Mutational analysis of a nanobody against a bacterial GAF domain-containing protein

Target, a bacterial GAF domain-containing protein: MTHALNLTLPLKQDRASKDMLRGLAENFANTVQPEIERALKESRIVHFARVLVIDDKYIQVITEYEGDHQEYTEFFRDKLTPVFAAIFALAEEAPDVNDTNKFWDYAKKHNVHSLGMATDGALDFSGSPAGWLFSAYDHKTVRTLQDALVHAG

Starting nanobody, numbered sequentially rather than by an antibody scheme: EVQLVESGGGVVQPGGSLRLSCAASGFTIRDYHMSWVRQAPGKGPEWVSWILGELGLTFYADSVKGRFTISRDNSKNTLYLQMNSLRPEDTALYYCARDKPNRKRREIEYSSQGTLVTVSS

Modelled complex:
């Protein structure tokens, strides 16, 4: 089953935090992006991922991934601790990234549920049916797709 | 016990340079977001420079960008602020700080006592 994460974090609005946000955005491609890419490649369970800022009010971490929600969230926190530390420094009321339980609670609180209903039996963070996520490849796993592409070439 | 001890302040002519140091004890500086903050007479605190934990990204207020450089030496557990092309408006009490997490606004958890930087012609 494939899951949609949309972690949407409200950003601090004081001048220092806005300056820091601009600095993070300007340096993202050279510093943060390679670290994220490395961790996602190592996982082999992420289909797509992106990070975006909306009106300097929200920062979003959006991923389509496989497996258990909490295990996924904790894996990427552990692999990308410095990146989440940077994001959480800019976000309102974000916990210490090293506090595993508070990290998980914060991620659950700020995960935005998709409209519609999952068609593959996927469940959200609360164990209810997940929102709609369309898959052009019938929710096949990253590994299944990668194996198929190797054999097709 | 967490302690931050700064040094390096003083009087300098406009266009001059100073280097501030902030020795940390009781915690590993690399693991925390650290900042330099200044407070001019009669004004509130202004965050002038900021360095993020293990990632080590650096940020600056527009008023100091291009003139100030934050850095750290993890082996000495020490934070630095190199201040170049100093102007009279840079005159302030400068202190280093460890940011407090889990707040709606940027707040300081621990700070040094501060060192006065005076830029006068």
């Amino acid at each position: 089953m494939t899951h949609a994460l949309n972690l949407t974090l409200p950003l601090k609005q004081d001048r220092a935090s806005k300056d820091m946000l601009r600095g993070l955005a300007e340096n993202f491609a050279n510093t943060v992006q390679p670290e994220i890419e490395r961790a996602l490649k190592e996982s082999r369970i992420v289909h797509f991922a992106r990070v975006l800022v909306i009106d300097d009010k929200y920062i979003q971490v959006i991923t389509e991934y496989e497996g258990d929600h909490q295990e996924y969230t904790e894996f990427f926190r552990d692999k990308l601790t410095p990146v989440f530390a940077a994001i959480f420094a800019l976000a309102e009321e974000a916990p210490d990234v090293n506090d595993t339980n508070k990290f998980w609670d914060y991620a659950k609180k700020h995960n935005v549920h998709s409209l519609g209903m999952a068609t593959d039996g996927a469940l959200d963070f609360s164990g209810s049916p997940a929102g709609w996520l369309f898959s052009a490849y019938d929710h096949k796993t990253v590994r299944t797709l990668q194996d198929a592409l190797v054999h097709a070439g | 016990e967490v302690q931050l001890v700064e040094s390096g302040g003083g009087v300098v002519q406009p266009g001059g340079s100073l280097r501030l140091s902030c020795a940390a004890s009781g915690f590993t500086i690399r693991d925390y977001h650290m900042s330099w903050v200044r407070q001019a007479p009669g004004k509130g605190p202004e965050w002038v420079s900021w360095i993020l934990g293990e990632l080590g990204l650096t940020f600056y207020a527009d008023s100091v960008k291009g003139r100030f450089t934050i850095s750290r030496d993890n082996s000495k557990n020490t934070l630095y602020l190199q201040m170049n092309s100093l102007r009279p408006e840079d005159t302030a009490l400068y202190y280093c700080a460890r940011d407090k997490p889990n707040r709606k606004r940027r707040e300081i958890e621990y700070s040094s006592q501060g060192t006065l930087v005076t830029v006068s012609s």

All structures and effects described here are predictions, and none rests on a measurement.

(1) The first mutant combines Phe59→Asn, at the end of CDR2, with Lys104→Asn in CDR3, and is predicted to bind less well than the starting design. Neither nanobody can be placed reliably on the target, so contacts cannot explain the difference. The starting design remains the incumbent.

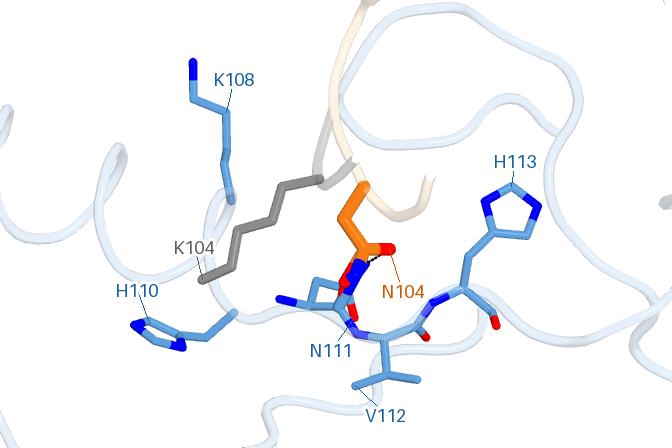
Lys104→Asn near target Lys108, His110 and Asn111, with the old binder laid onto the new pose, the old side chain gray, the new one orange and target residues blue. Throughout, dashed lines are the polar contacts of just the one model drawn; the text counts only contacts that most of the models share.

(2) With Glu54→Asp in CDR2 and Arg105→Ile in CDR3, the modelled complex seems more loosely bound. One mutation shortens an acidic side chain and the other removes a positive charge, but the binding mode stays uncertain and neither can be singled out.

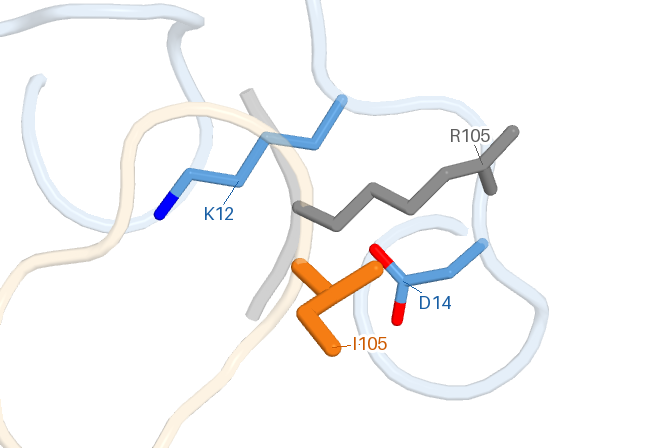
Arg105→Ile beside target Lys12 and Asp14.

(3) One would expect the CDR3 mutant carrying Arg103→Asp and Lys104→His to bind more weakly than the incumbent. The loop becomes much less positive, yet no dependable interface emerges to show why this matters.

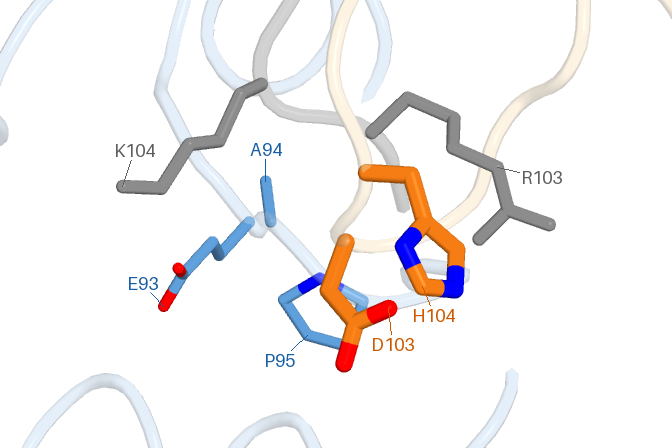
Arg103→Asp and Lys104→His near target Glu93, Ala94 and Pro95, with the old binder laid onto the new pose.

(4) Leu57→Thr in CDR2, paired with Lys104→Asn, gives a binder computed to be looser than the incumbent. Its placement is again unresolved. Lys104→Asn has now appeared in two poorer mutants, but never alone, so its own effect is unknown.

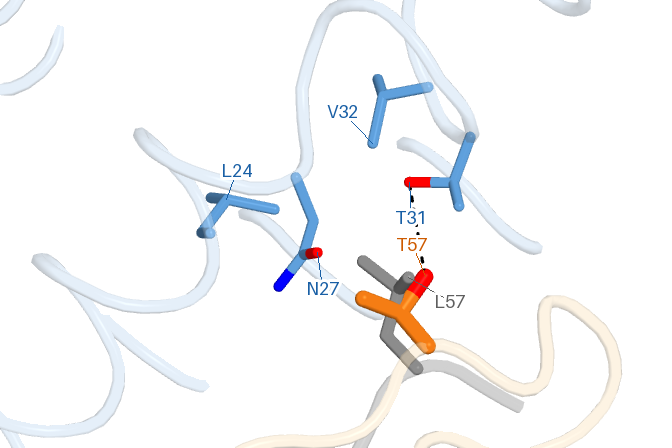
Leu57→Thr with target Leu24, Asn27, Thr31 and Val32.

(5) For Thr58→Lys in CDR2, the predicted consequence for complex formation is negligible. The new lysine only grazes target Asn27, which suggests a position at the edge of the interface. The mutation is not retained.

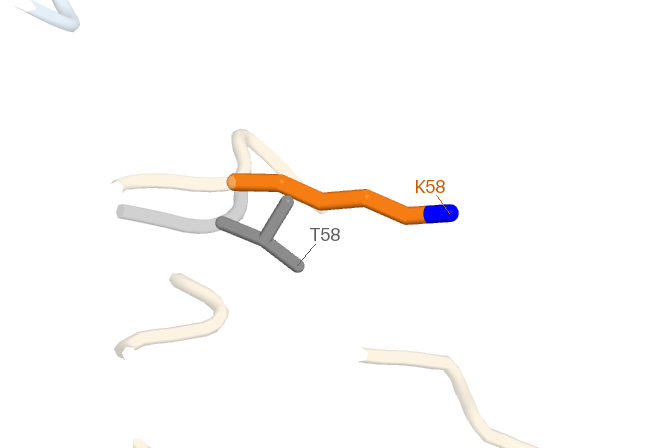
Thr58→Lys, with no target residue near enough to be drawn.

(6) Binding is next evaluated for Arg103→Ala, which is predicted to help greatly. Where the incumbent has no settled binding mode, Ala103 forms a backbone-to-backbone hydrogen bond with Glu93 in a target loop. Arginine might seem the natural partner for glutamate, but this contact uses the main chain, and a small side chain plausibly lets the two loops approach. This mutant becomes the incumbent.

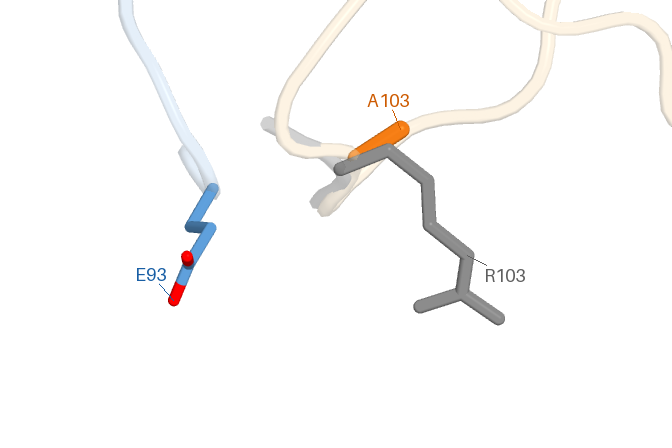
Arg103→Ala beside target Glu93.

(7) With Leu57→Val, the predicted complex appears less tightly bound. Leucine rests against Thr31 on a target helix, while valine touches both Thr31 and target Asn27, so the contacts alone do not account for the decline. A shorter, β-branched side chain may fit this surface less well. Leu57 stays.

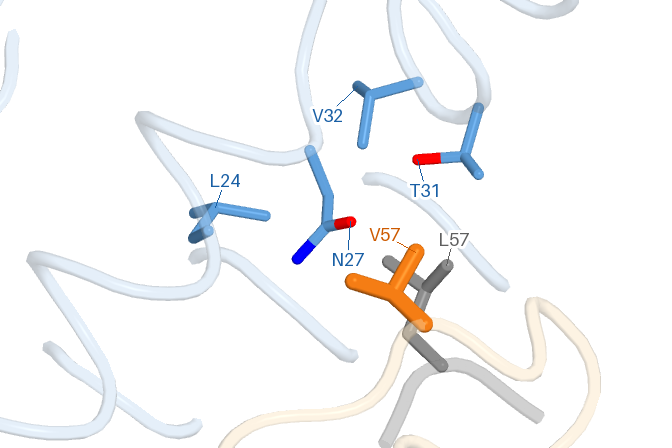
Leu57→Val with target Leu24, Asn27, Thr31 and Val32.

(8) The CDR3 mutant with Pro101→Asp and Ala103→Val is expected to bind far more weakly than the incumbent. Pro101 lightly brushes target Ala94, Pro95 and Asp96, whereas Asp101 brings a negative charge close to that of Asp96. Val103 keeps the backbone bond to target Glu93, and binder Leu55 gains a contact with target Glu35. Charge repulsion is a plausible cause, although the extra bulk of valine may also contribute.

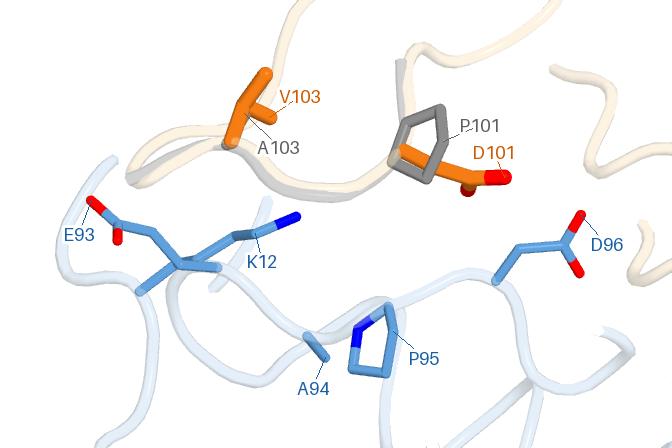
Pro101→Asp and Ala103→Val with target Lys12 and Glu93 through Asp96.

(9) Arg105→Ile with Arg106→Asn yields a binder modelled as much looser than the incumbent. Before mutation, Arg105 lies against target Asp14. Arg106, despite the nearby positive charge of target Lys12, hydrogen-bonds through its backbone to Asp14 and also bonds to target Ser17 and the backbone of target Ala89. The mutant has no reliable placement, suggesting that one or both arginines anchor CDR3.

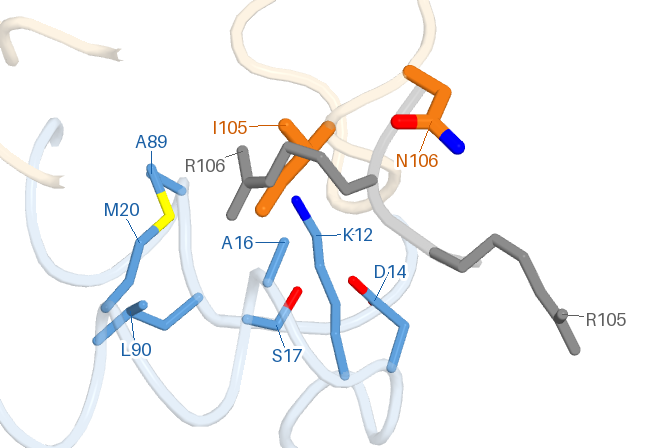
Arg105→Ile and Arg106→Asn with target Lys12, Asp14, Ser17 and Ala89.

(10) For Leu52→Ile and Phe59→Leu, at either end of CDR2, the computed effect on complex formation is a gain. Ile52 keeps leucine's contact with target Ala86. Leu59 still meets target Met20 and Gly23 but gives up target Leu24, while binder Leu57 picks up both Leu24 and target Asn27. The smaller residue at 59 may let Leu57 settle against the helix, though the two mutations are not separated. Both are carried forward.

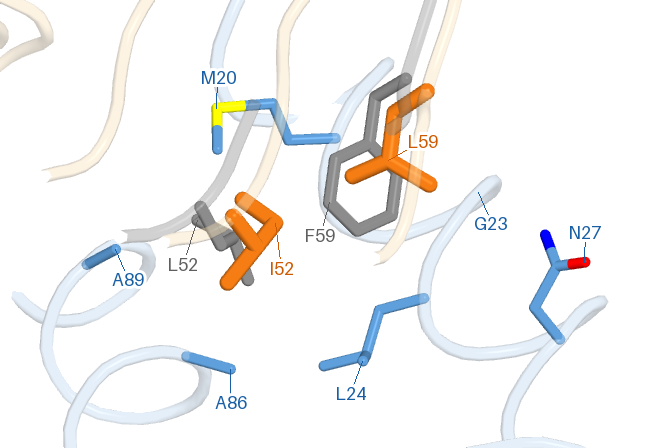
Leu52→Ile and Phe59→Leu with target Met20, Gly23, Leu24 and Ala86.

(11) Evaluated together, Glu54→Phe and Leu59→Trp are predicted to hurt binding severely. In the incumbent, Glu54 sits against target Pro82 and Leu59 against target Met20 and Gly23. With both aromatic residues present, the binding mode becomes uncertain. These helical surfaces may lack room for one or both large rings.

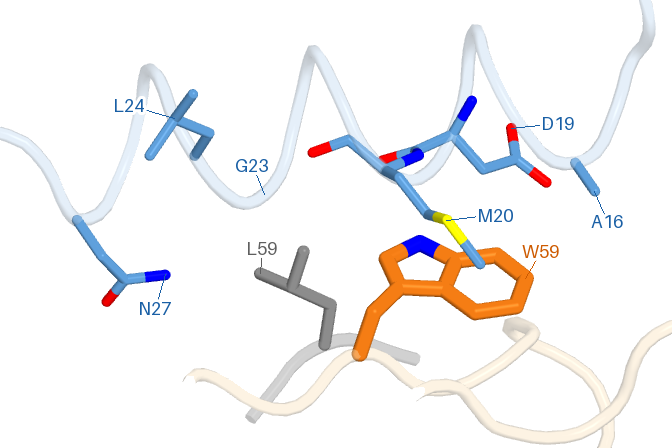
Leu59→Trp with target Asp19, Met20, Gly23 and Leu24.

(12) With Lys104→Ile and Arg106→Gly, the modelled complex seems far more loosely bound. The incumbent's Lys104 contacts target Glu92, while Arg106 lies along target Ala16 and Met20 and hydrogen-bonds to target Asp14 and Ala89. The mutant cannot be placed with confidence. Glycine removes a bridging side chain and makes the loop more flexible, which could explain the result, but Ile104 may share responsibility.

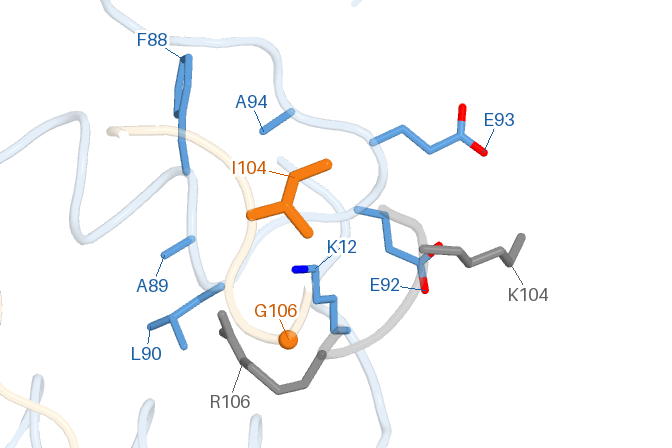
Lys104→Ile and Arg106→Gly with target Lys12, Ala89, Glu92 and Glu93.

(13) One would expect His33→Val in CDR1, combined with Pro101→Asn, to bind the target more tightly than the incumbent. His33 contacts target Ala85 and Ala89 and hydrogen-bonds to the Ala85 backbone, whereas Val33 only skims target Met20 and Ala89. Binder Leu57 also loses target Leu24. In return, Asn101 replaces proline's faint contacts with a backbone hydrogen bond to target Lys12, and binder Asn102 comes to rest on target Glu93. Better seating of CDR3 may outweigh the losses, although neither mutation is tested alone. Both enter the incumbent.

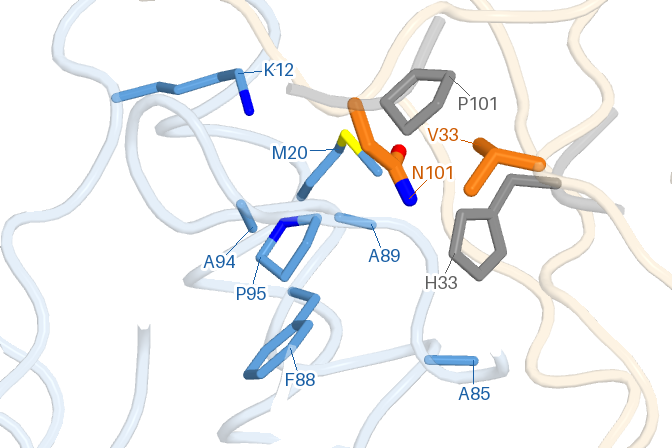
His33→Val and Pro101→Asn with target Lys12, Met20, Ala85 and Ala89.

(14) Lys104→Gln with Arg105→Gln gives a binder predicted to be roughly on par with the incumbent. Gln104 keeps lysine's contact with target Glu93 and adds a hydrogen bond to it. Gln105 lies against target Asp14, where arginine only brushes that residue and target Lys12, and binder Arg106 regains its bond to target Ser17. The new contacts may merely offset lost attraction to the acidic residues. Neither mutation is kept.

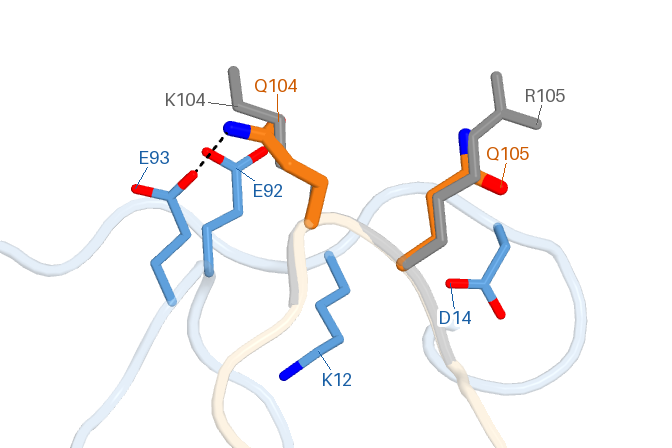
Lys104→Gln and Arg105→Gln with target Lys12, Asp14, Glu92 and Glu93.

(15) For Val33→Trp and Ala103→Lys, the predicted consequence for complex formation is a large loss. Val33 lightly touches target Met20 and Ala89, and Ala103 holds the backbone bond to target Glu93, but the mutant has no well-defined position. A long side chain at 103 recalls the starting arginine and may keep the loops apart, while tryptophan could add crowding of its own.

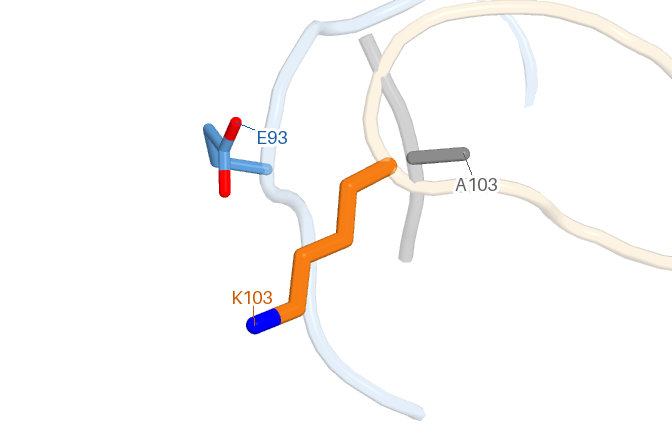
Ala103→Lys beside target Glu93.

(16) Binding is evaluated for Arg106→Gly with Glu109→Asp, a pair computed to impair it sharply. Glu109, late in CDR3, has no persistent target contact, whereas Arg106 links target Asp14, Ala16, Met20 and Ala89. The mutant's placement is uncertain, and removal of the arginine is the likelier cause.

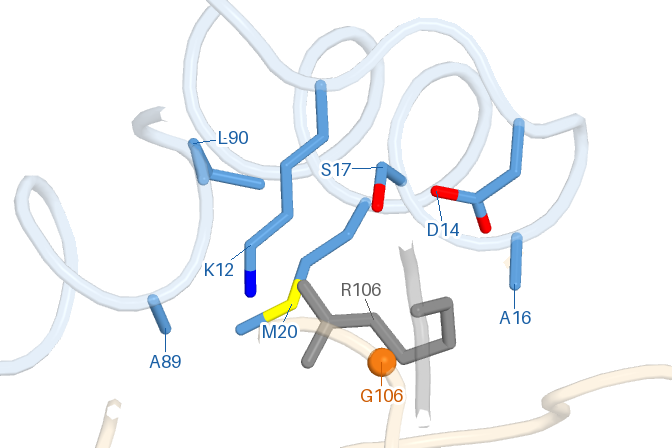
Arg106→Gly with target Asp14, Ala16, Met20 and Ala89.

(17) With Arg106→Tyr alone, the predicted complex appears far more loosely bound. Arginine's hydrogen bonds to target Asp14 and Ala89 and its packing against target Ala16 and Met20 give way to an unresolved interface. This mutant isolates position 106 and agrees with those containing asparagine or glycine there. Bulk alone appears insufficient, and the site probably needs arginine's flexible reach and hydrogen-bonding tip.

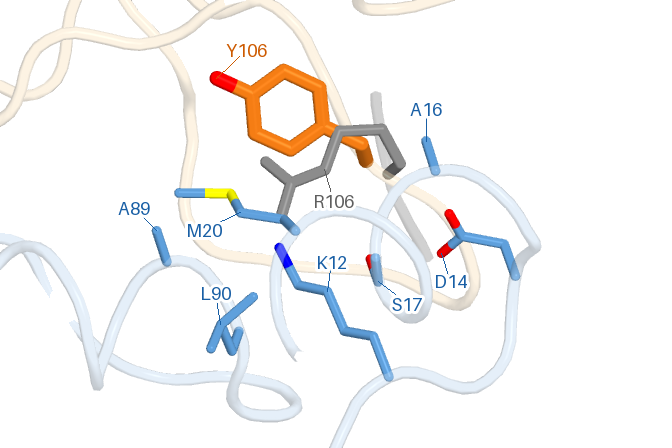
Arg106→Tyr with target Asp14, Ala16, Met20 and Ala89.

The best design overall is mutant 13, which carries His33→Val, Leu52→Ile, Phe59→Leu, Pro101→Asn and Arg103→Ala. It is predicted to bind far better than the starting nanobody, through a confidently modelled interface.

Final sequence: EVQLVESGGGVVQPGGSLRLSCAASGFTIRDYVMSWVRQAPGKGPEWVSWIIGELGLTLYADSVKGRFTISRDNSKNTLYLQMNSLRPEDTALYYCARDKNNAKRREIEYSSQGTLVTVSS

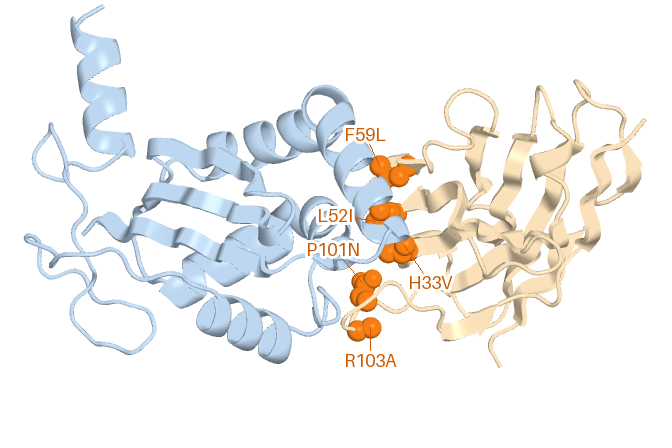
The final complex, with the target pale blue, the binder pale orange and side chains that differ from the start as orange spheres.

Against this target, the predictions favor a CDR3 that engages the loops through main-chain hydrogen bonds. The clearest preferences, each supported by a single mutation, are a small residue at binder position 103, where alanine pairs with the backbone of target Glu93, and arginine at 106, bridging target Asp14, Ala16, Met20 and Ala89. Neutral Asn101, favored jointly with Val33, adds a bond to target Lys12. Binder positions 104 and 105 tolerate a pair of glutamines.

On the target helices, the predictions favor medium-sized aliphatic side chains: binder Ile52 on target Ala86, Leu57 on target Thr31, and Leu59 on target Met20 and Gly23. Binder Glu54 and Leu55 cover target Pro82. Other modelled contacts come from positions never varied: binder Trp47 and Trp50 meet target Ala16, and binder Asp62 and Lys65 form salt bridges with target Arg22 and Glu26, respectively.

The predictions disfavor replacing binder Arg106, shortening Leu57 or placing a long side chain at 103. On the weaker evidence of double mutants, they also argue against an acidic residue at 101, near target Asp96, and against large aromatic residues at binder positions 33, 54 and 59.